# A nanobody against the polyketide-8 synthase acyl carrier protein

## How the nanobody sits

We begin with a 120-residue nanobody resting against a largely helical face of the polyketide-8 synthase acyl carrier protein from Actinomycetes. Every structure and outcome here comes from a structural model, so each effect is plausible but untested.

Here is the target: MTTGHEDGGIDAGIRDEIRRIVADIVEVDVEEIGWNSHFWDELKADSLQGIEILSALERRFRITIEQSALAVMHDVQNTYEVVVAALAAARAGAR

And here is the starting nanobody: QVQLQESGGGLVQAGGSLRLSCAASGSISSMVIMGWYRQAPGKQRELVAHSFRRGGTIYADSVKGRFTISRDNAKNTVYLQMNSLKPEDTAVYYCNAARLVSGEELEDYWGQGTQVTVSS

Predicted structure:
Amino acid sequence: MTTGHEDGGIDAGIRDEIRRIVADIVEVDVEEIGWNSHFWDELKADSLQGIEILSALERRFRITIEQSALAVMHDVQNTYEVVVAALAAARAGAR
Amino acid sequence: QVQLQESGGGLVQAGGSLRLSCAASGSISSMVIMGWYRQAPGKQRELVAHSFRRGGTIYADSVKGRFTISRDNAKNTVYLQMNSLKPEDTAVYYCNAARLVSGEELEDYWGQGTQVTVSS
């Protein structure tokens, strides 16, 4: 069931949650989204949907994501890294 | 467990440059994020730059175009090149690293900080 792209393998839960959020907002079947599917070029998300994805991630994970992070949030893998950075910032009290 | 140690801070005149280094006691290749934060007296710690394992970078608006973050995984070191320094860049600069491990547990590490003072 895993796509075989995970570093460490067991953090697929967060990646799967990101995938479901993106699928819902972009209005595609979740099965169409791989770990490296490009949100803008392949899934055709527009800039408003990018902001919606960012906001949904903030709510799901109780984090703050700078809008500048949209520039790197072009697939599930990169978005996962943005979420990890925001989780670390929230824990360190650097808000 | 990883220990981070910053170096390269000091006193510099406005317009000058400094290069900060952050040496890690263990491998940083598995760190999802390496970054720099800074804290001026009486203020909250703020993001300066993130370097992501997959190659992306994020900068605070106040440092874009002047600061550059880079990684050297072979040396377990992350750098911050700071150019065109301004008095408002005066702060203690902290190196940070983070990853998720099994069970989605966050592991994050912080250095002790290095002082940067920019005189006008």

Numbering runs sequentially along each chain, with no antibody scheme. The nanobody lies along the target helix that carries Y80 through A92. From CDR1, V32 and I33 cover target E81, V84 and A85. From CDR2, F52 leans on the same helix, R53 pairs with target E81, and R54 reaches toward target N36, D75 and N78. CDR3 follows the helix to target R91 and extends across to target I14.

Every substitution is in the nanobody, and each mutant is built on and compared with the current lead, the best design up to that point.

## The CDR3 tip and the CDR2 arginine

Take E104→L. The original glutamate in CDR3 rests against target I14. This mutant outperforms the start in silico by a wide margin and becomes the current lead. The leucine touches target F61 as well as I14, while nanobody Y37 gains target A92 and L100 gains target L87. R53 loses its salt bridge, but fuller coverage of this nonpolar patch probably outweighs that.

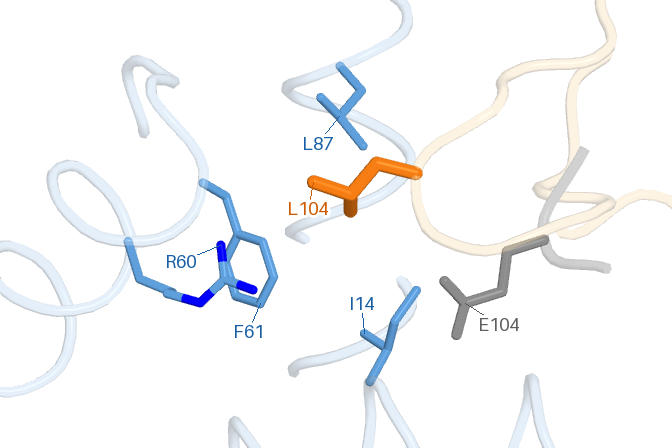
E104→L near target I14, R60, F61 and L87, with the old binder overlaid on the new pose, the old side chain gray, the new one orange and target residues blue. Dashes in these pictures mark polar contacts in a single prediction; the text goes by what most predictions agree on, which may be fewer bonds.

Now R54→V. This arginine hydrogen-bonds to target N36 and N78, forms a salt bridge with D75, lies against Q77 and binds E81 through a backbone hydrogen bond. The mutant is predicted to bind far worse. Valine merely rests on target N78 and E81, and nanobody L104 loses target F61. A short hydrocarbon seems poorly suited to such polar surroundings.

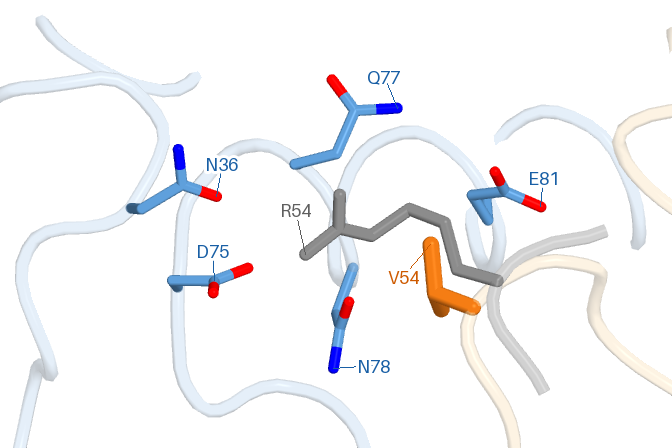
R54→V beside target N36, D75, Q77, N78 and E81.

Next, R54→L comes with G103→D, replacing that same arginine and a glycine that only grazes target I10 and I14. By the model, this pair is much less likely to bind. The pose shifts: L54 lands on target R15 and Y80, while D103 touches I14 and pairs with R60. Losing the arginine's polar anchor may let the nanobody slide, though either substitution could contribute.

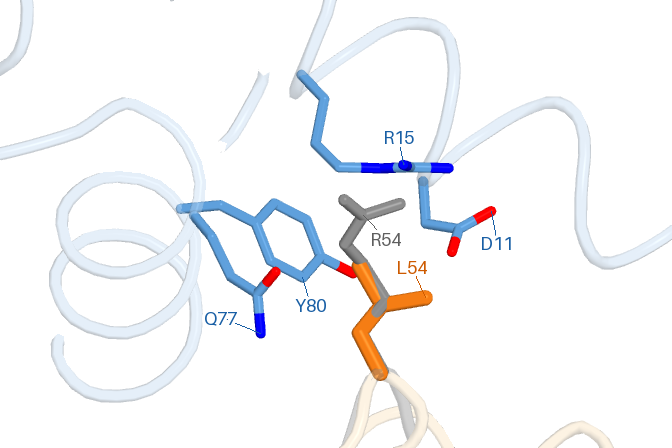
R54→L near target D11, R15, Q77 and Y80, with the old binder overlaid on the new pose.

Back in CDR3, L104→K replaces the leucine lying on target I14 and F61. The mutant underperforms in silico. Lysine leaves both partners and just brushes target G9 and I10. Abandoning the patch is the likely cost, and the nearby target R60 may discourage a positive charge.

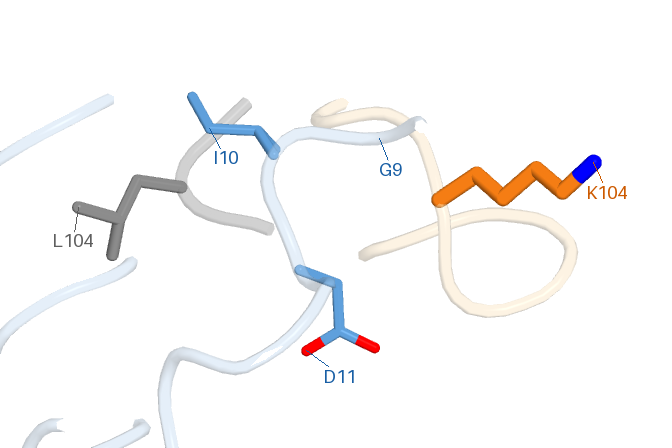
L104→K near target G9, I10 and D11, with the old binder overlaid on the new pose.

## The surface around target E81

Consider V32→Y, where the valine nestles against target E81 and V84. Predicted binding gets worse. Tyrosine finds no stable partner, and nanobody I33 moves from target A85 to E81 and V84. The ring is probably too large for the space valine occupies.

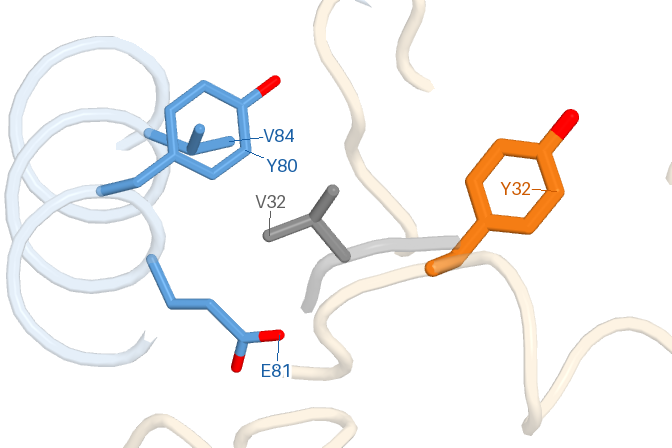
V32→Y beside target Y80, E81 and V84.

V32→T and R54→G together change that valine and the arginine reaching target N36, D75 and N78. The model makes this mutant less likely to bind. Threonine keeps target E81 and V84 and adds Y80, whereas glycine retains only the backbone hydrogen bond to E81. The missing arginine is the more obvious suspect, although the two effects cannot be separated.

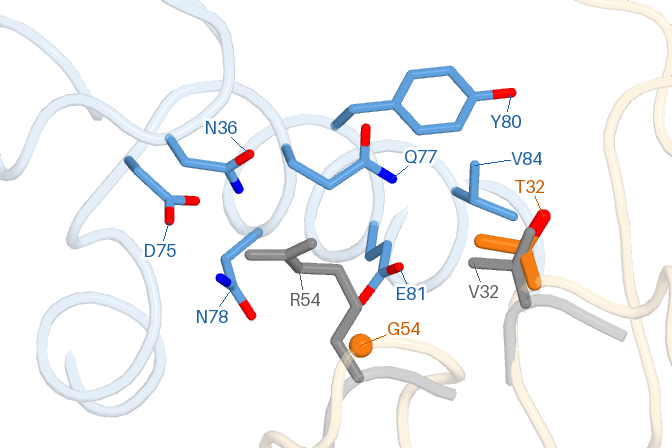
R54→G and V32→T among target N36, D75, N78, Y80, E81 and V84.

Here R54→M is paired with L106→K. Besides the arginine's polar network, this involves a leucine that lies on target L87, A88 and R91 and makes a backbone hydrogen bond to R91. The mutant falls far behind in silico, and the model cannot place it reliably. We therefore have no contacts to read, but methionine lacks arginine's hydrogen-bond donors, and lysine could be repelled by target R91.

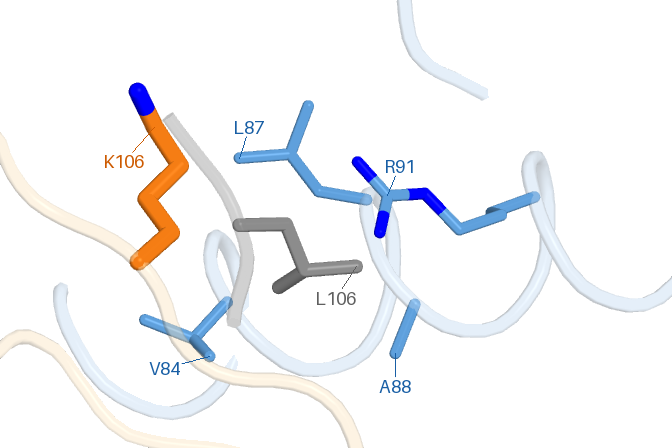
L106→K near target V84, L87, A88 and R91, with the mutant overlaid on the earlier design's pose.

What about R54→S alone, putting a small hydroxyl where arginine spans target N36, D75, Q77, N78 and E81? It is predicted to bind worse, though the drop is smaller than with valine. Serine hydrogen-bonds to target N78 and E81 but reaches neither N36 nor Q77, and the salt bridge goes. Polarity apparently recovers part of the job, while length matters too.

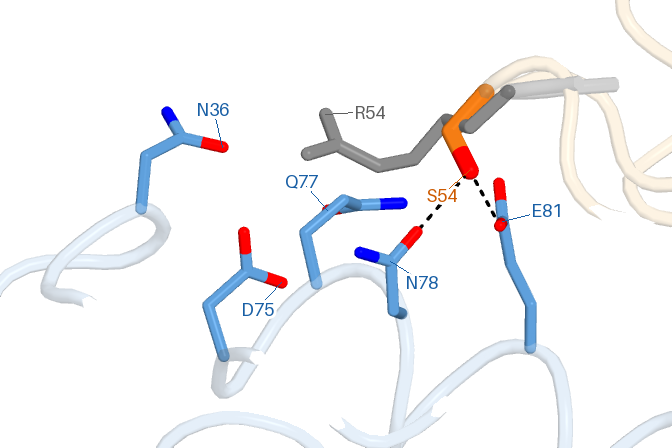
R54→S beside target N36, D75, Q77, N78 and E81.

Elsewhere in CDR2, we have F52→L with I58→L. The phenylalanine covers target V72, E81, V82 and A85, and the isoleucine touches target A69. This mutant is predicted to bind better, and both leucines enter the current lead. L52 touches only target E81, and L58 stays on A69. Nanobody R53 gains a backbone hydrogen bond to E81, while R54 gives up its D75 salt bridge and N78 hydrogen bond. A smaller residue at 52 may let the loop settle, but the contacts do not clearly explain the gain, and neither substitution is tested alone.

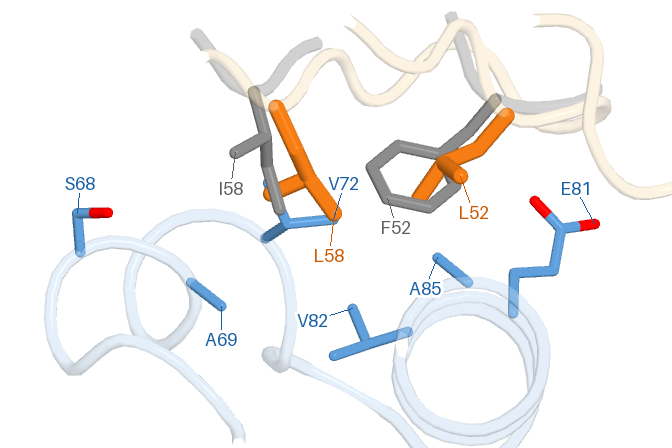
F52→L and I58→L among target S68, A69, V72, E81, V82 and A85.

Then come V32→R and S102→Y, replacing the valine on target E81 and V84 and a serine that hardly reaches target I10. The pair underperforms the current lead in silico. Y102 rests on target I10, and R32 touches Y80 and forms a salt bridge with E81, but it loses V84 and approaches the positive R15. That trade could explain the decline, though the tyrosine may share responsibility.

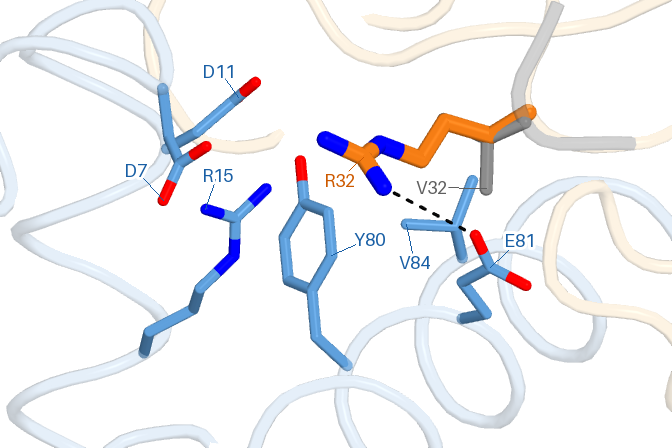
V32→R near target D11, R15, Y80, E81 and V84.

R54→E and D108→R reverse two charges. R54 now hydrogen-bonds to target N36 and lies along Q77, N78 and E81, while D108 pairs with target R91. Binding is far less likely by the model, which finds no dependable pose. Repulsion is plausible at both sites, with glutamate facing target D75 and E81 and arginine facing R91.

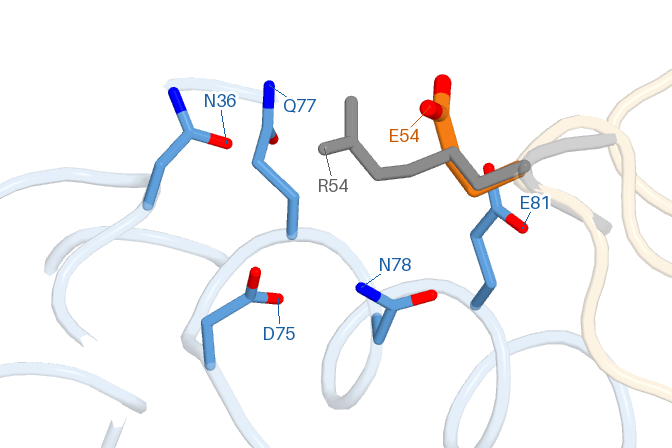
R54→E near target N36, D75, Q77, N78 and E81, with the mutant overlaid on the earlier design's pose.

## The helix face and its margins

I33→V trims a methyl group from a side chain resting on target A85. The mutant outperforms the current lead in silico and takes its place. Valine touches both target V84 and A85, nanobody L58 gains target V72, and D108 adds a salt bridge to target R95. The shorter side chain probably lets the surfaces sit more snugly.

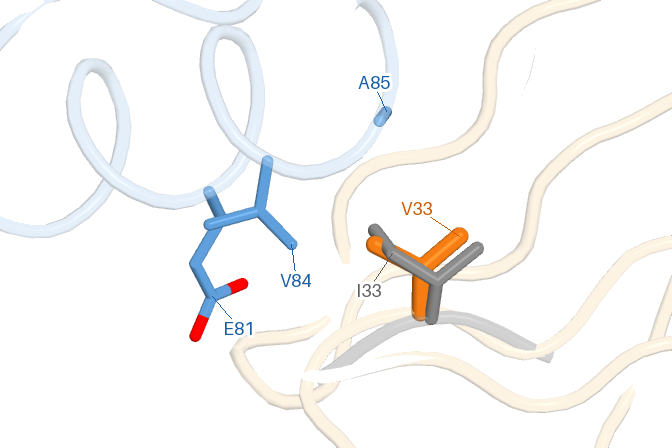
I33→V beside target E81, V84 and A85.

L104→E restores the original glutamate in place of the leucine on target I14 and F61. Predicted binding is about the same, so leucine stays. In this background, glutamate reaches both I14 and F61 and pairs with target R60, although it also nears the negative E17. Across the residues tried here, covering the patch seems to matter more than being strictly nonpolar.

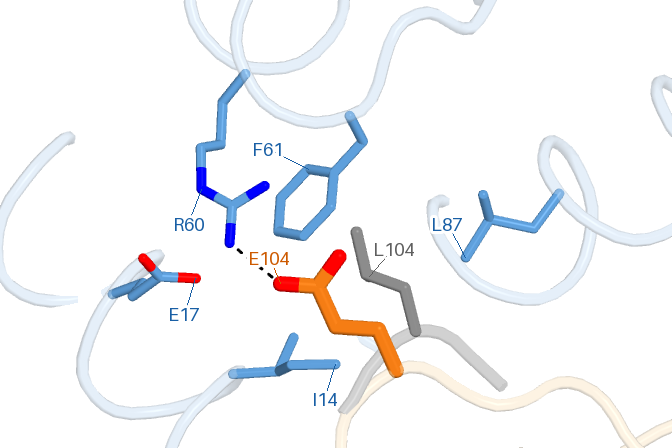
L104→E among target I14, E17, R60, F61 and L87.

With S102→G, we remove a side chain that has no lasting contact with the target. The mutant is level with the current lead in silico and is not kept. Glycine makes no stable contact either, suggesting that the serine contributes little.

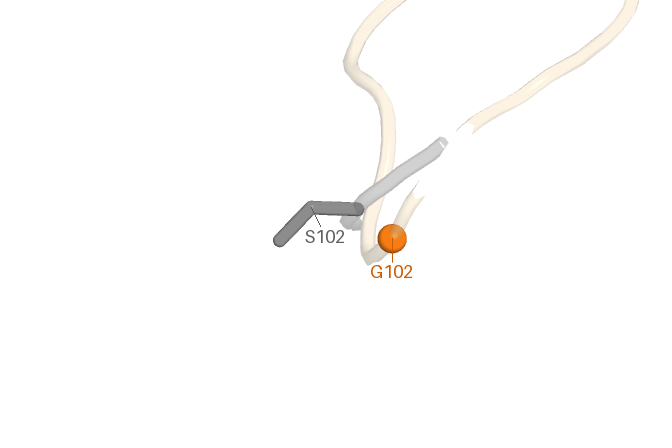
S102→G, with no target residue close enough to be drawn.

L58→F puts an aromatic ring where leucine touches target A69 and V72. This one is predicted to bind worse. Phenylalanine keeps A69 and reaches E66 and A85, but loses V72, and nanobody K64 loses its hydrogen bond to target S68. The extra bulk likely disturbs the fit along this edge.

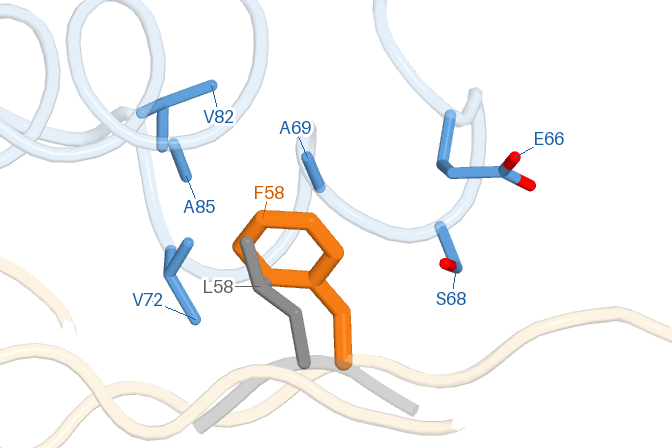
L58→F among target E66, S68, A69, V72, V82 and A85.

## Beside target R91 and R15

L106→N makes a polar residue of the leucine on target L87, A88 and R91. By the model, the mutant is less likely to bind. Asparagine still touches L87 and R91, but loses A88 and the backbone hydrogen bond, and nanobody D108 lets go of target R95. An amide is probably a poor cover for this nonpolar stretch.

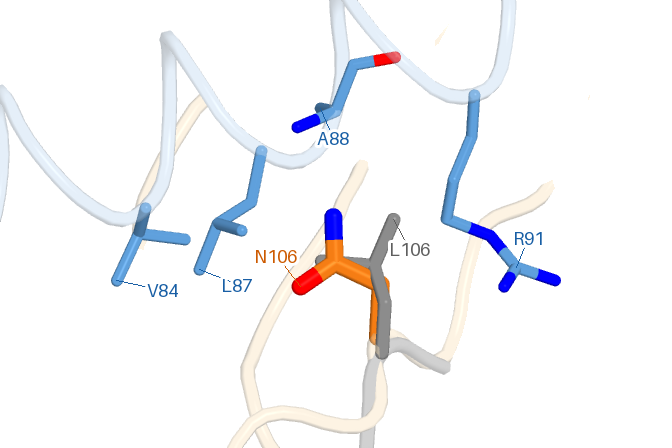
L106→N beside target V84, L87, A88 and R91.

Now take R53→K with D108→S. R53 binds target E81 through a salt bridge and a backbone hydrogen bond while sitting near the like-charged R15, and D108 pairs with target R91 and R95. The prediction hardly moves, and the current lead stands. K53 keeps only the backbone bond, and S108 has no steady partner. These salt bridges appear dispensable, perhaps because water competes for such charges.

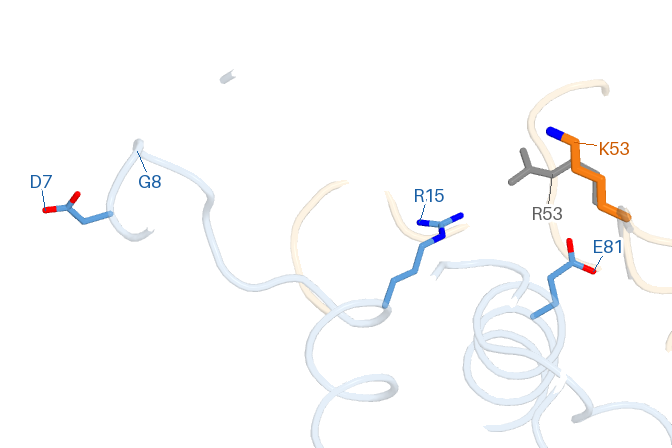
R53→K near target D7, G8, R15 and E81.

R53→S alone removes the positive charge between target E81 and R15. This mutant is about as likely to bind, by the model, and is not adopted. Serine keeps the backbone hydrogen bond to E81 and adds one of its own. That bond and relief from R15 may offset the lost salt bridge.

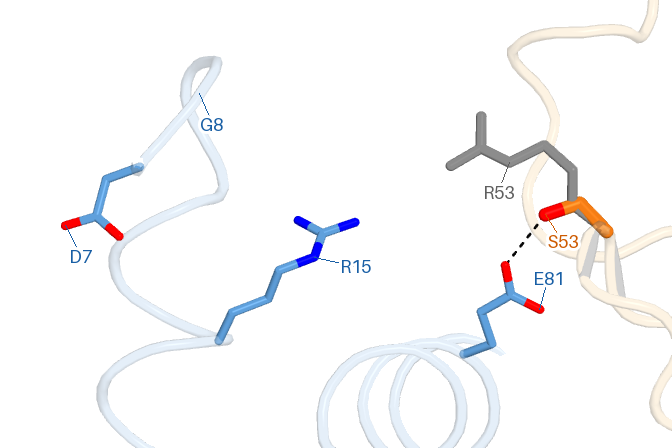
R53→S near target D7, G8, R15 and E81.

## The assembled interface

The best design carries E104→L, F52→L, I58→L and I33→V. It is predicted to bind far better than the start, and the model is confident in its interface.

Its sequence is: QVQLQESGGGLVQAGGSLRLSCAASGSISSMVVMGWYRQAPGKQRELVAHSLRRGGTLYADSVKGRFTISRDNAKNTVYLQMNSLKPEDTAVYYCNAARLVSGLELEDYWGQGTQVTVSS

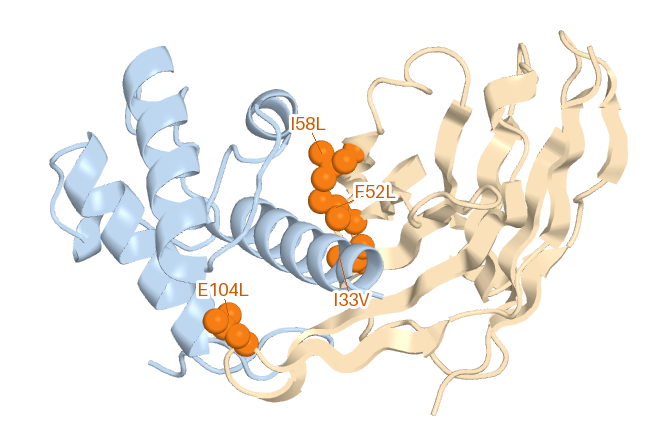
The whole final complex, with the target pale blue, the nanobody pale orange and side chains that differ from the start as orange spheres.

## What this target wants

The predictions favor compact nonpolar side chains against the target's helices: valines at nanobody positions 32 and 33 over target V84 and A85, leucines at 52 and 58 near target V82, A69 and V72, and leucine at 106 over target L87 and A88. Position 104 should cover target I14 and F61, which leucine does and glutamate can also manage in the later background.

They also favor arginine at 54, long and polar enough to span target N36, Q77, N78 and E81. Every mutant that replaces it underperforms in silico, although its salt bridge to D75 is not required. Positions 53, 102 and 108 look more forgiving, with the backbone bond from 53 to target E81 surviving both replacements.

The model argues against aromatic bulk at 32 or 58, lysine at 104, asparagine at 106, and nonpolar or short residues at 54. Opposing the target's charges is no guarantee of a gain, and placing like charges together near E81 or R91 looks risky, though that evidence comes from paired substitutions.